The target is a carrier domain-containing protein from Oxalobacteraceae, possibly one domain of a longer chain. Its site combines a hydrophobic helical patch with acidic residues, neighboring loops and an acidic C-terminal tail.

Target sequence: MSDFNNRAALEQKIADILRKLLMIEDDIVLDVKADLVGQIGLDSIEAFDAVATLHEILGESIPTTFNPKASNSIDLLSTYIFQQFGDTGVGKILAVDIDELNMADADDSL

The starting design, an 84-residue minibinder with three helices: PDERDEYREALRELLELIREIRRALRRGGLDQARPLMDRAWDLYWEIRRRFDADDEFVDEAIRLMRVLRKAWRRFRKRIRRRRR

Structure prediction before any mutation:
Amino acid sequence: MSDFNNRAALEQKIADILRKLLMIEDDIVLDVKADLVGQIGLDSIEAFDAVATLHEILGESIPTTFNPKASNSIDLLSTYIFQQFGDTGVGKILAVDIDELNMADADDSL
Amino acid sequence: PDERDEYREALRELLELIREIRRALRRGGLDQARPLMDRAWDLYWEIRRRFDADDEFVDEAIRLMRVLRKAWRRFRKRIRRRRR
Repeated sequence: MSDFNNRAALEQKIADILRKLLMIEDDIVLDVKADLVGQIGLDSIEAFDAVATLHEILGESIPTTFNPKASNSIDLLSTYIFQQFGDTGVGKILAVDIDELNMADADDSL
Repeated sequence: PDERDEYREALRELLELIREIRRALRRGGLDQARPLMDRAWDLYWEIRRRFDADDEFVDEAIRLMRVLRKAWRRFRKRIRRRRR
């Protein structure tokens, strides 16, 4: 077993999740190391959407120690997942079915 | 001032900001909404970073951000934007 294969697979899976959430066209290449703001114009609520979705897949709350800079790139998100949740969390992300991602109709009462 | 009062005031500020963003999005005003969304993001993480975790306040901040997230997703679906 090679952790390099899991890291690359995780990076690709996070890219696929972002494509689904943000409706990114299939012909746009996402550079895993490049800043997402510069690359695709990621705004702050889109960053929160991605972070929240990843934690929903993991079945975990966003930790109070979460550093928002971890959402600056796919590479940083991948590092965060490995560091915070280990191989178990990586496995949960890798197992997700992109077509079943929750596009949430949750109650929005204030 | 009481630490809990500071938490409540910060949450009140976030709620009001989310209401303002929802109004802007209903008007189709993405340009008006975008700087407000940036402020909501910064305020949310400032709340999470600066205050000791009290599950009640953390849960409410998360709930408010989920309300904003839903409003944003509805807006995006309504105008059908593809990222280039």

On the target, I45 and F48 lie among D43, E46, D49 and E56, flanked by M23 to E25 and I62 to P68. Every structure and binding effect described here is computed, not measured. All replacements are in the binder, and each mutant is built from and compared with the running best, initially the starting design.

## Mutant 1

R66→E/L68→V/R74→M, all in helix 3, is predicted to weaken binding greatly. Originally, R66 grazes target F48 and E56, L68 packs against target I45, and R74 forms a salt bridge with target D108. The mutant cannot be placed reliably, but removing positive charge and adding a carboxylate plausibly suits this acidic surface poorly.

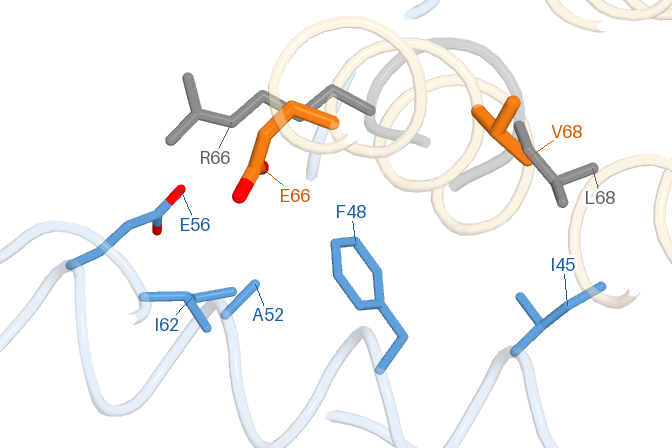
R66→E and L68→V near target I45, F48 and E56, with old side chains in gray, new ones in orange and target residues in blue. Each close-up shows one of several predicted models, with close polar atoms joined by dashes; the discussion ignores those that don't recur across predictions.

## Mutant 2

R66→V/R76→K ranks worse. In helix 3, R76 pairs with target D49, lies against M23 and hydrogen-bonds to the L21 backbone. Lysine keeps the charge but may not reproduce arginine's branched hydrogen bonding. With no dependable model of the complex, either replacement could be responsible.

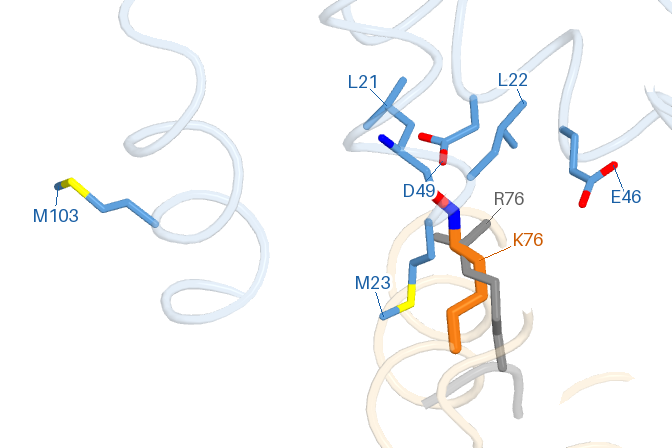
R76→K near target L21, M23 and D49.

## Mutant 3

W45→L/R69→Q gives a predicted loss. In helix 2, W45 covers target I62, F66 and P68, whereas leucine reaches only P68. In helix 3, glutamine hydrogen-bonds to target D49 but gives up R69's salt bridges to D49 and E56. Binder R66 takes over E56, apparently without compensating.

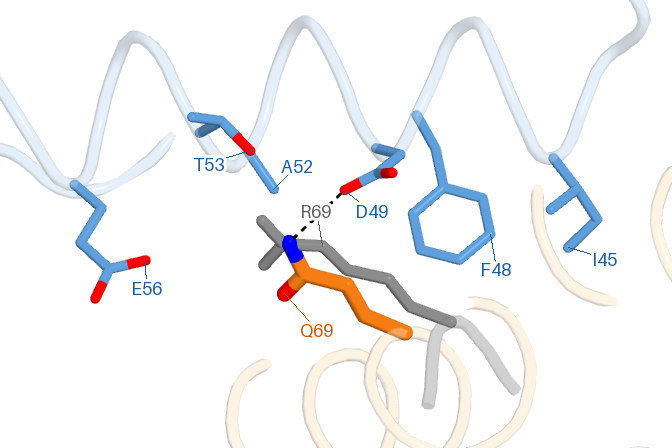
R69→Q near target F48, D49 and E56.

## Mutant 4

R22→Q/R69→P is expected to reduce affinity. Position 22 in helix 1 trades packing on target L110 for a glancing contact with D108, and P69 retains only packing on target D49. Proline lacks a backbone amide hydrogen, so it may also strain helix 3.

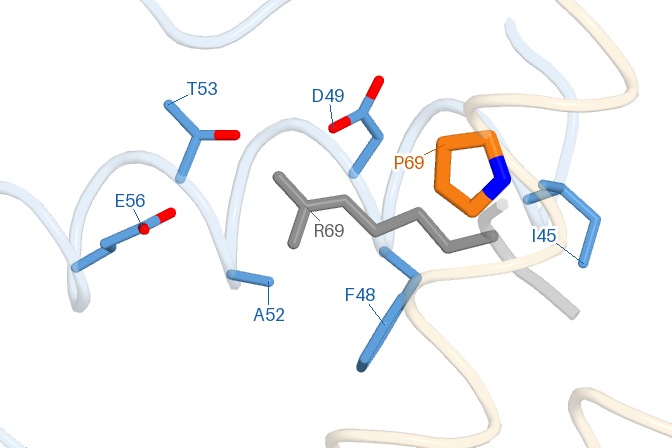
R69→P near target D49, A52 and E56.

## Mutant 5

For A53→L/V58→N, the predicted effect is negative. Loop position 53 loses its slight contact with target T64, while N58 in helix 3 gains one. Farther away, binder R76 exchanges its bond to the target L21 backbone for a salt bridge with E46. These small changes do not clearly explain the loss.

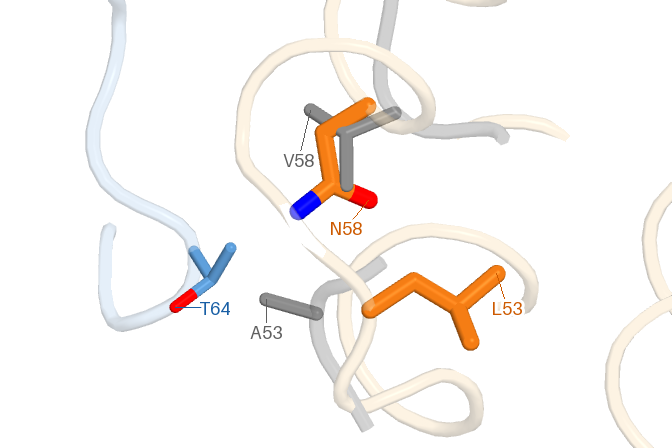
A53→L and V58→N near target T64.

## Mutant 6

W45→V/R76→S is predicted to weaken binding, and no trustworthy binding arrangement emerges. Valine is probably too short to cover the target's I62, F66 and P68 as tryptophan does, and serine cannot make a salt bridge with target D49. Either could matter.

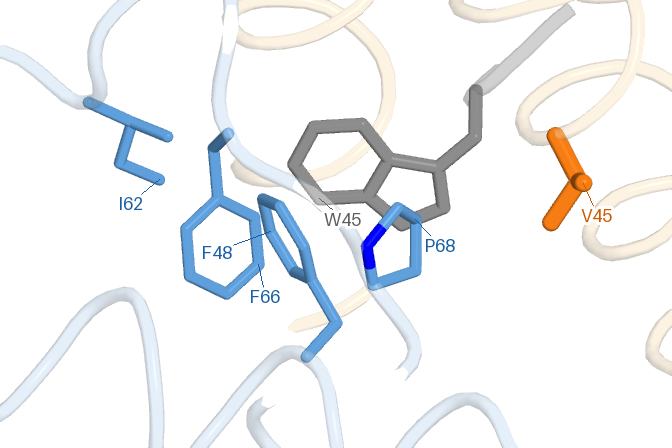
W45→V near target I62, F66 and P68.

## Mutant 7

R22→V/R69→A is predicted to strengthen binding and becomes the running best. V22 only brushes target L110, and A69 rests on target D49 without the former salt bridges. The binder shifts: R66 settles against target F48 and A52, and R19 bonds to the L110 backbone, while some helix 2 contacts lapse.

Alanine, small and helix-favoring, may permit a fit that glutamine and proline do not. Each came with a different partner replacement, however, so this remains an inference.

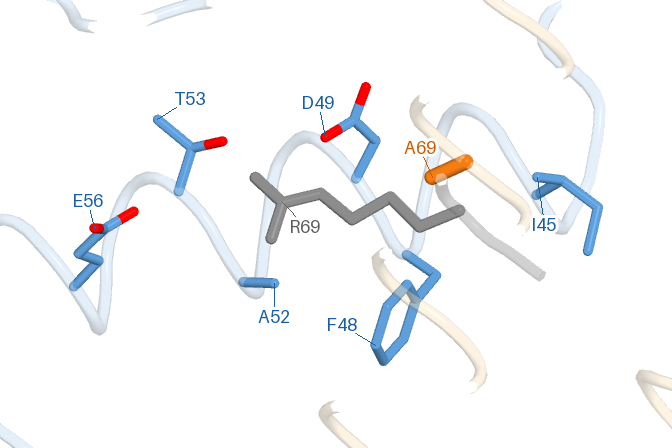
R69→A near target F48, D49 and A52.

## Mutant 8

V22→K/W72→Y brings a predicted gain, and both replacements are carried forward. K22 forms a salt bridge with D108 in the target's tail. In helix 3, tyrosine preserves tryptophan's hydrogen bond to target D43 and packing on I45 and E46, and also packs against D43. Charge pairing and a closer aromatic fit may both contribute.

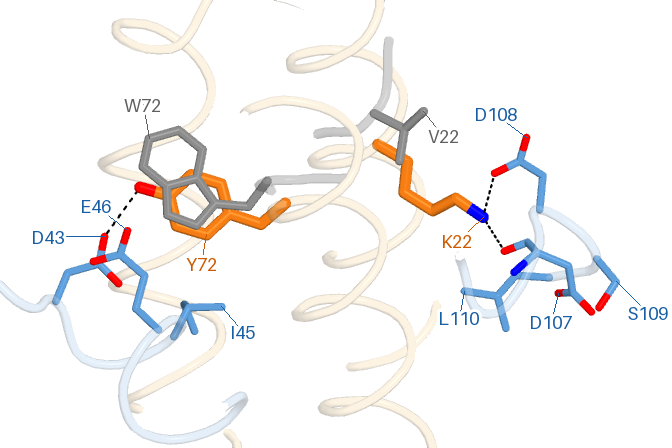
W72→Y and V22→K near target D43, I45, E46 and D108.

## Mutant 9

D59→R/A71→Y, in helix 3, ranks worse. Neither original residue touches the target steadily; nor does R59, and Y71 merely skims target A106 and D108. Some helix 2 contacts return, but binder R34 loses target D43 and the binder's tail loosens from target M23 and E25. The added bulk seems to offer little.

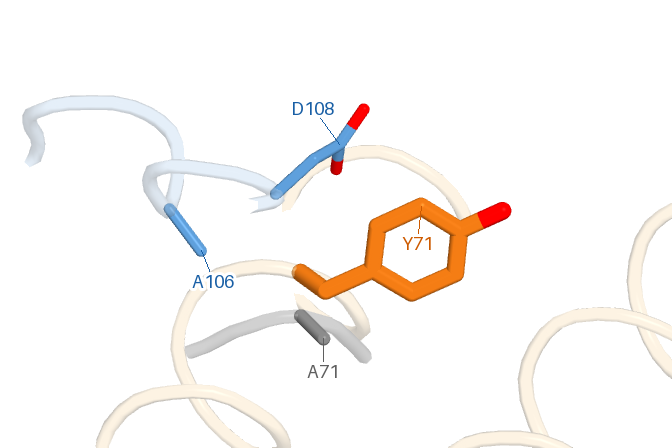
A71→Y near target A106 and D108.

## Mutant 10

R48→Q/R82→E is expected to reduce affinity sharply. In helix 2, position 48 moves its hydrogen bonds from the backbone of target T64 and F66 to that of I62 and P63. In the binder's tail, E82 loses the salt bridge to target E25, and R83 loses its hold on target M23 and I24. Repulsion between E82 and the target glutamate is a plausible cause.

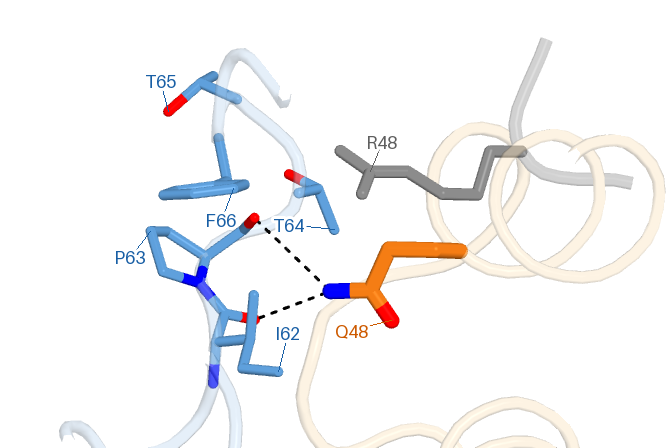
R48→Q near target I62, P63, T64 and F66.

## Mutant 11

M65→Q/R74→E produces a large predicted loss. In helix 3, M65 packs on target F48 and R74 pairs with target D108. The mutant has no reliable bound model, but it makes a hydrophobic contact polar and reverses a complementary charge, both likely unfavorable.

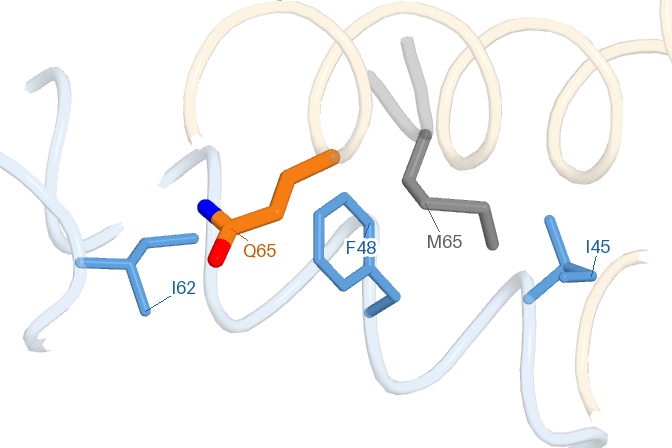
M65→Q, overlaid on the earlier design's pose, near target I45, F48 and I62.

## Mutant 12

The predicted effect of L15→V/R73→K is negative. Position 15 in helix 1 still packs on target L110. In helix 3, K73 keeps target L21 and the D49 salt bridge, but hydrogen-bonds to N102 instead of the M103 backbone. Binder R83 and R84 lose contact with target E25, although the cause of the lower ranking is unclear.

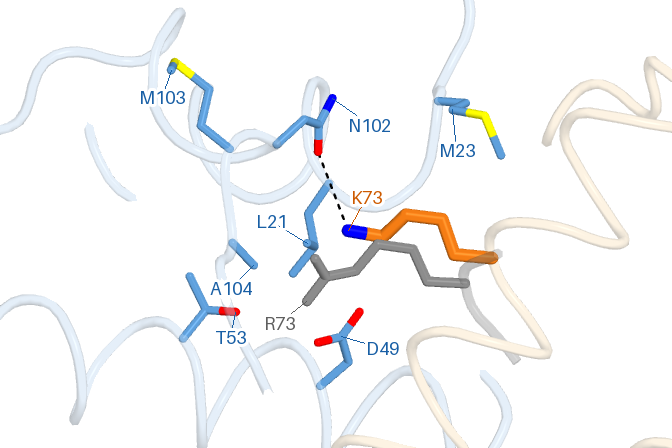
R73→K near target L21, D49, N102 and M103.

## Mutant 13

W45→M/R48→L/R66→L is expected to enhance affinity and becomes the running best. M45 maintains packing on target P68, which L48 just reaches after giving up arginine's backbone hydrogen bonds. L66 keeps the packing on target F48 and A52, while binder K70 takes over the salt bridge to E56.

Leucine plausibly suits that nonpolar patch, and methionine may suffice because, in this pose, W45 packed only on target P68. No replacement can be credited individually.

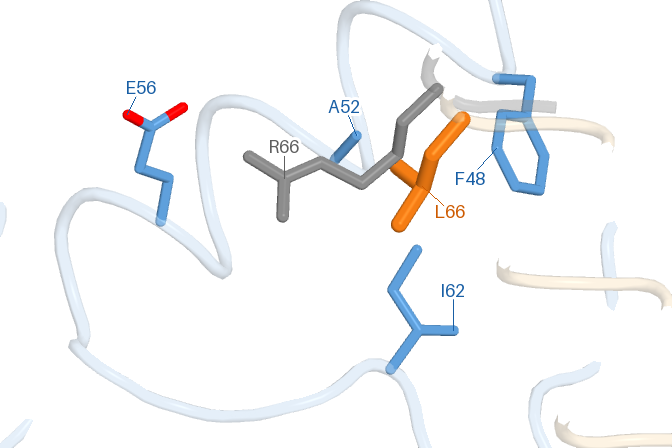
R66→L near target F48, A52 and E56.

## Mutant 14

D59→R/L66→I/R80→K leaves predicted binding about the same and is not kept. Isoleucine stays on target F48, exchanging A52 for target I62. R59 grazes target T64 as aspartate did, and K80 in the binder's tail grazes target M23, suggesting that both positions are peripheral.

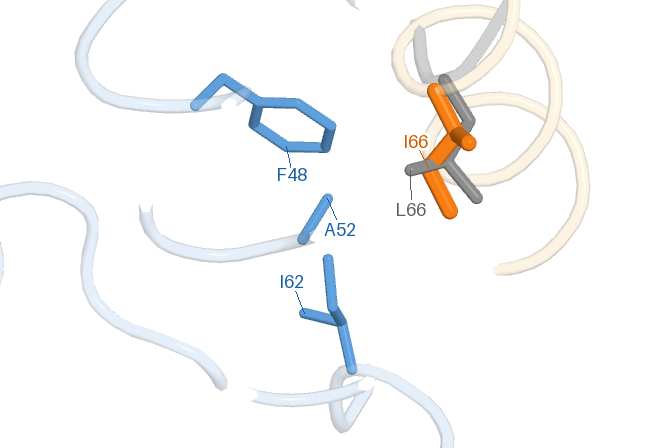
L66→I near target F48, A52 and I62.

## Mutant 15

I18→V/W41→H ranks worse. V18 in helix 1 gains packing on target L110. In helix 2, however, W41 spans target S44, I45, F48 and P68, whereas the smaller, more polar histidine retains only S44. Salt bridges to target D49 and E56 also disappear. Uncovering the hydrophobic patch is the likely cost.

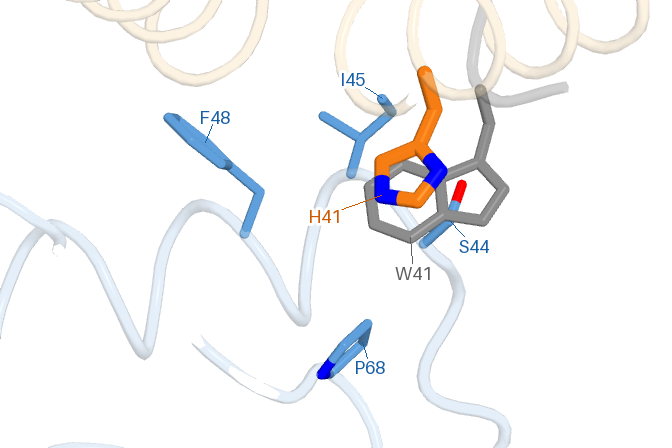
W41→H near target S44, I45, F48 and P68.

## Mutant 16

I18→V/L66→I is about neutral for predicted affinity, so the running best stands. V18 lightly touches target L110, I66 keeps target F48 but loses A52, and contacts around target M23 rearrange. The tolerance of V18 here points to W41→H as the main liability in mutant 15.

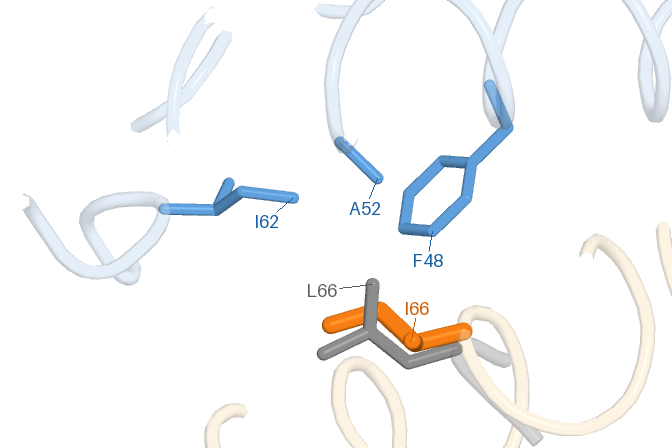
L66→I near target F48 and A52.

## Mutant 17

R34→M/R76→Y/R82→A is predicted to weaken binding. M34 in helix 2 loses the salt bridge to target D43. Y76 packs on target M23 instead of pairing with E46 and D49. A82 leaves target M23 and E25, and binder R83 loses its backbone bonds to them. The new packing apparently cannot replace these polar contacts.

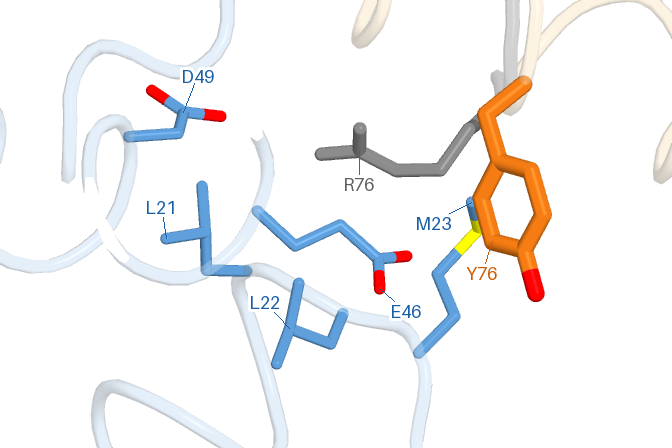
R76→Y near target M23, E46 and D49.

## The resulting design

The best design overall is mutant 13, carrying R22→K/W45→M/R48→L/R66→L/R69→A/W72→Y relative to the start. It ranks far better than the starting design, and its interface is predicted with confidence.

Final sequence: PDERDEYREALRELLELIREIKRALRRGGLDQARPLMDRAWDLYMEILRRFDADDEFVDEAIRLMLVLAKAYRRFRKRIRRRRR

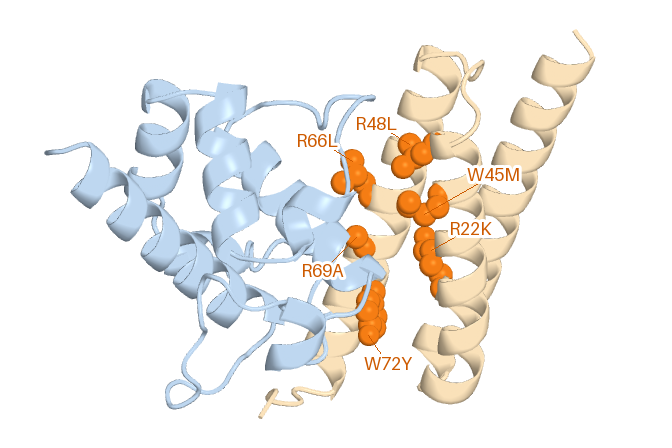
The final complex, with the target in pale blue, the binder in pale orange and side chains that differ from the start as orange spheres.

## What the target wants

The predictions favor a hydrophobic center. Binder W41, Y44, M65 and leucine or isoleucine at 66 cover target F48; M37, W41 and L68 cover target I45; and M45 meets target P68. Alanine fits at binder position 69, and Y72 offers both an aromatic surface and a hydrogen bond to target D43.

Around this center, they favor positive side chains: binder R34 for target D43, K70 for E56, R73 for D49, and R76 for E46 and D49. The binder's R82 to R84 tail lies along target M23 to E25, with R83 bonding backbone to backbone.

The models argue against acidic residues at binder positions 66, 74 and 82, smaller or more polar residues at 41 and 65, proline at 69, and replacing R73 or R76. Because every mutant combines replacements, these preferences are inferred from groups of changes.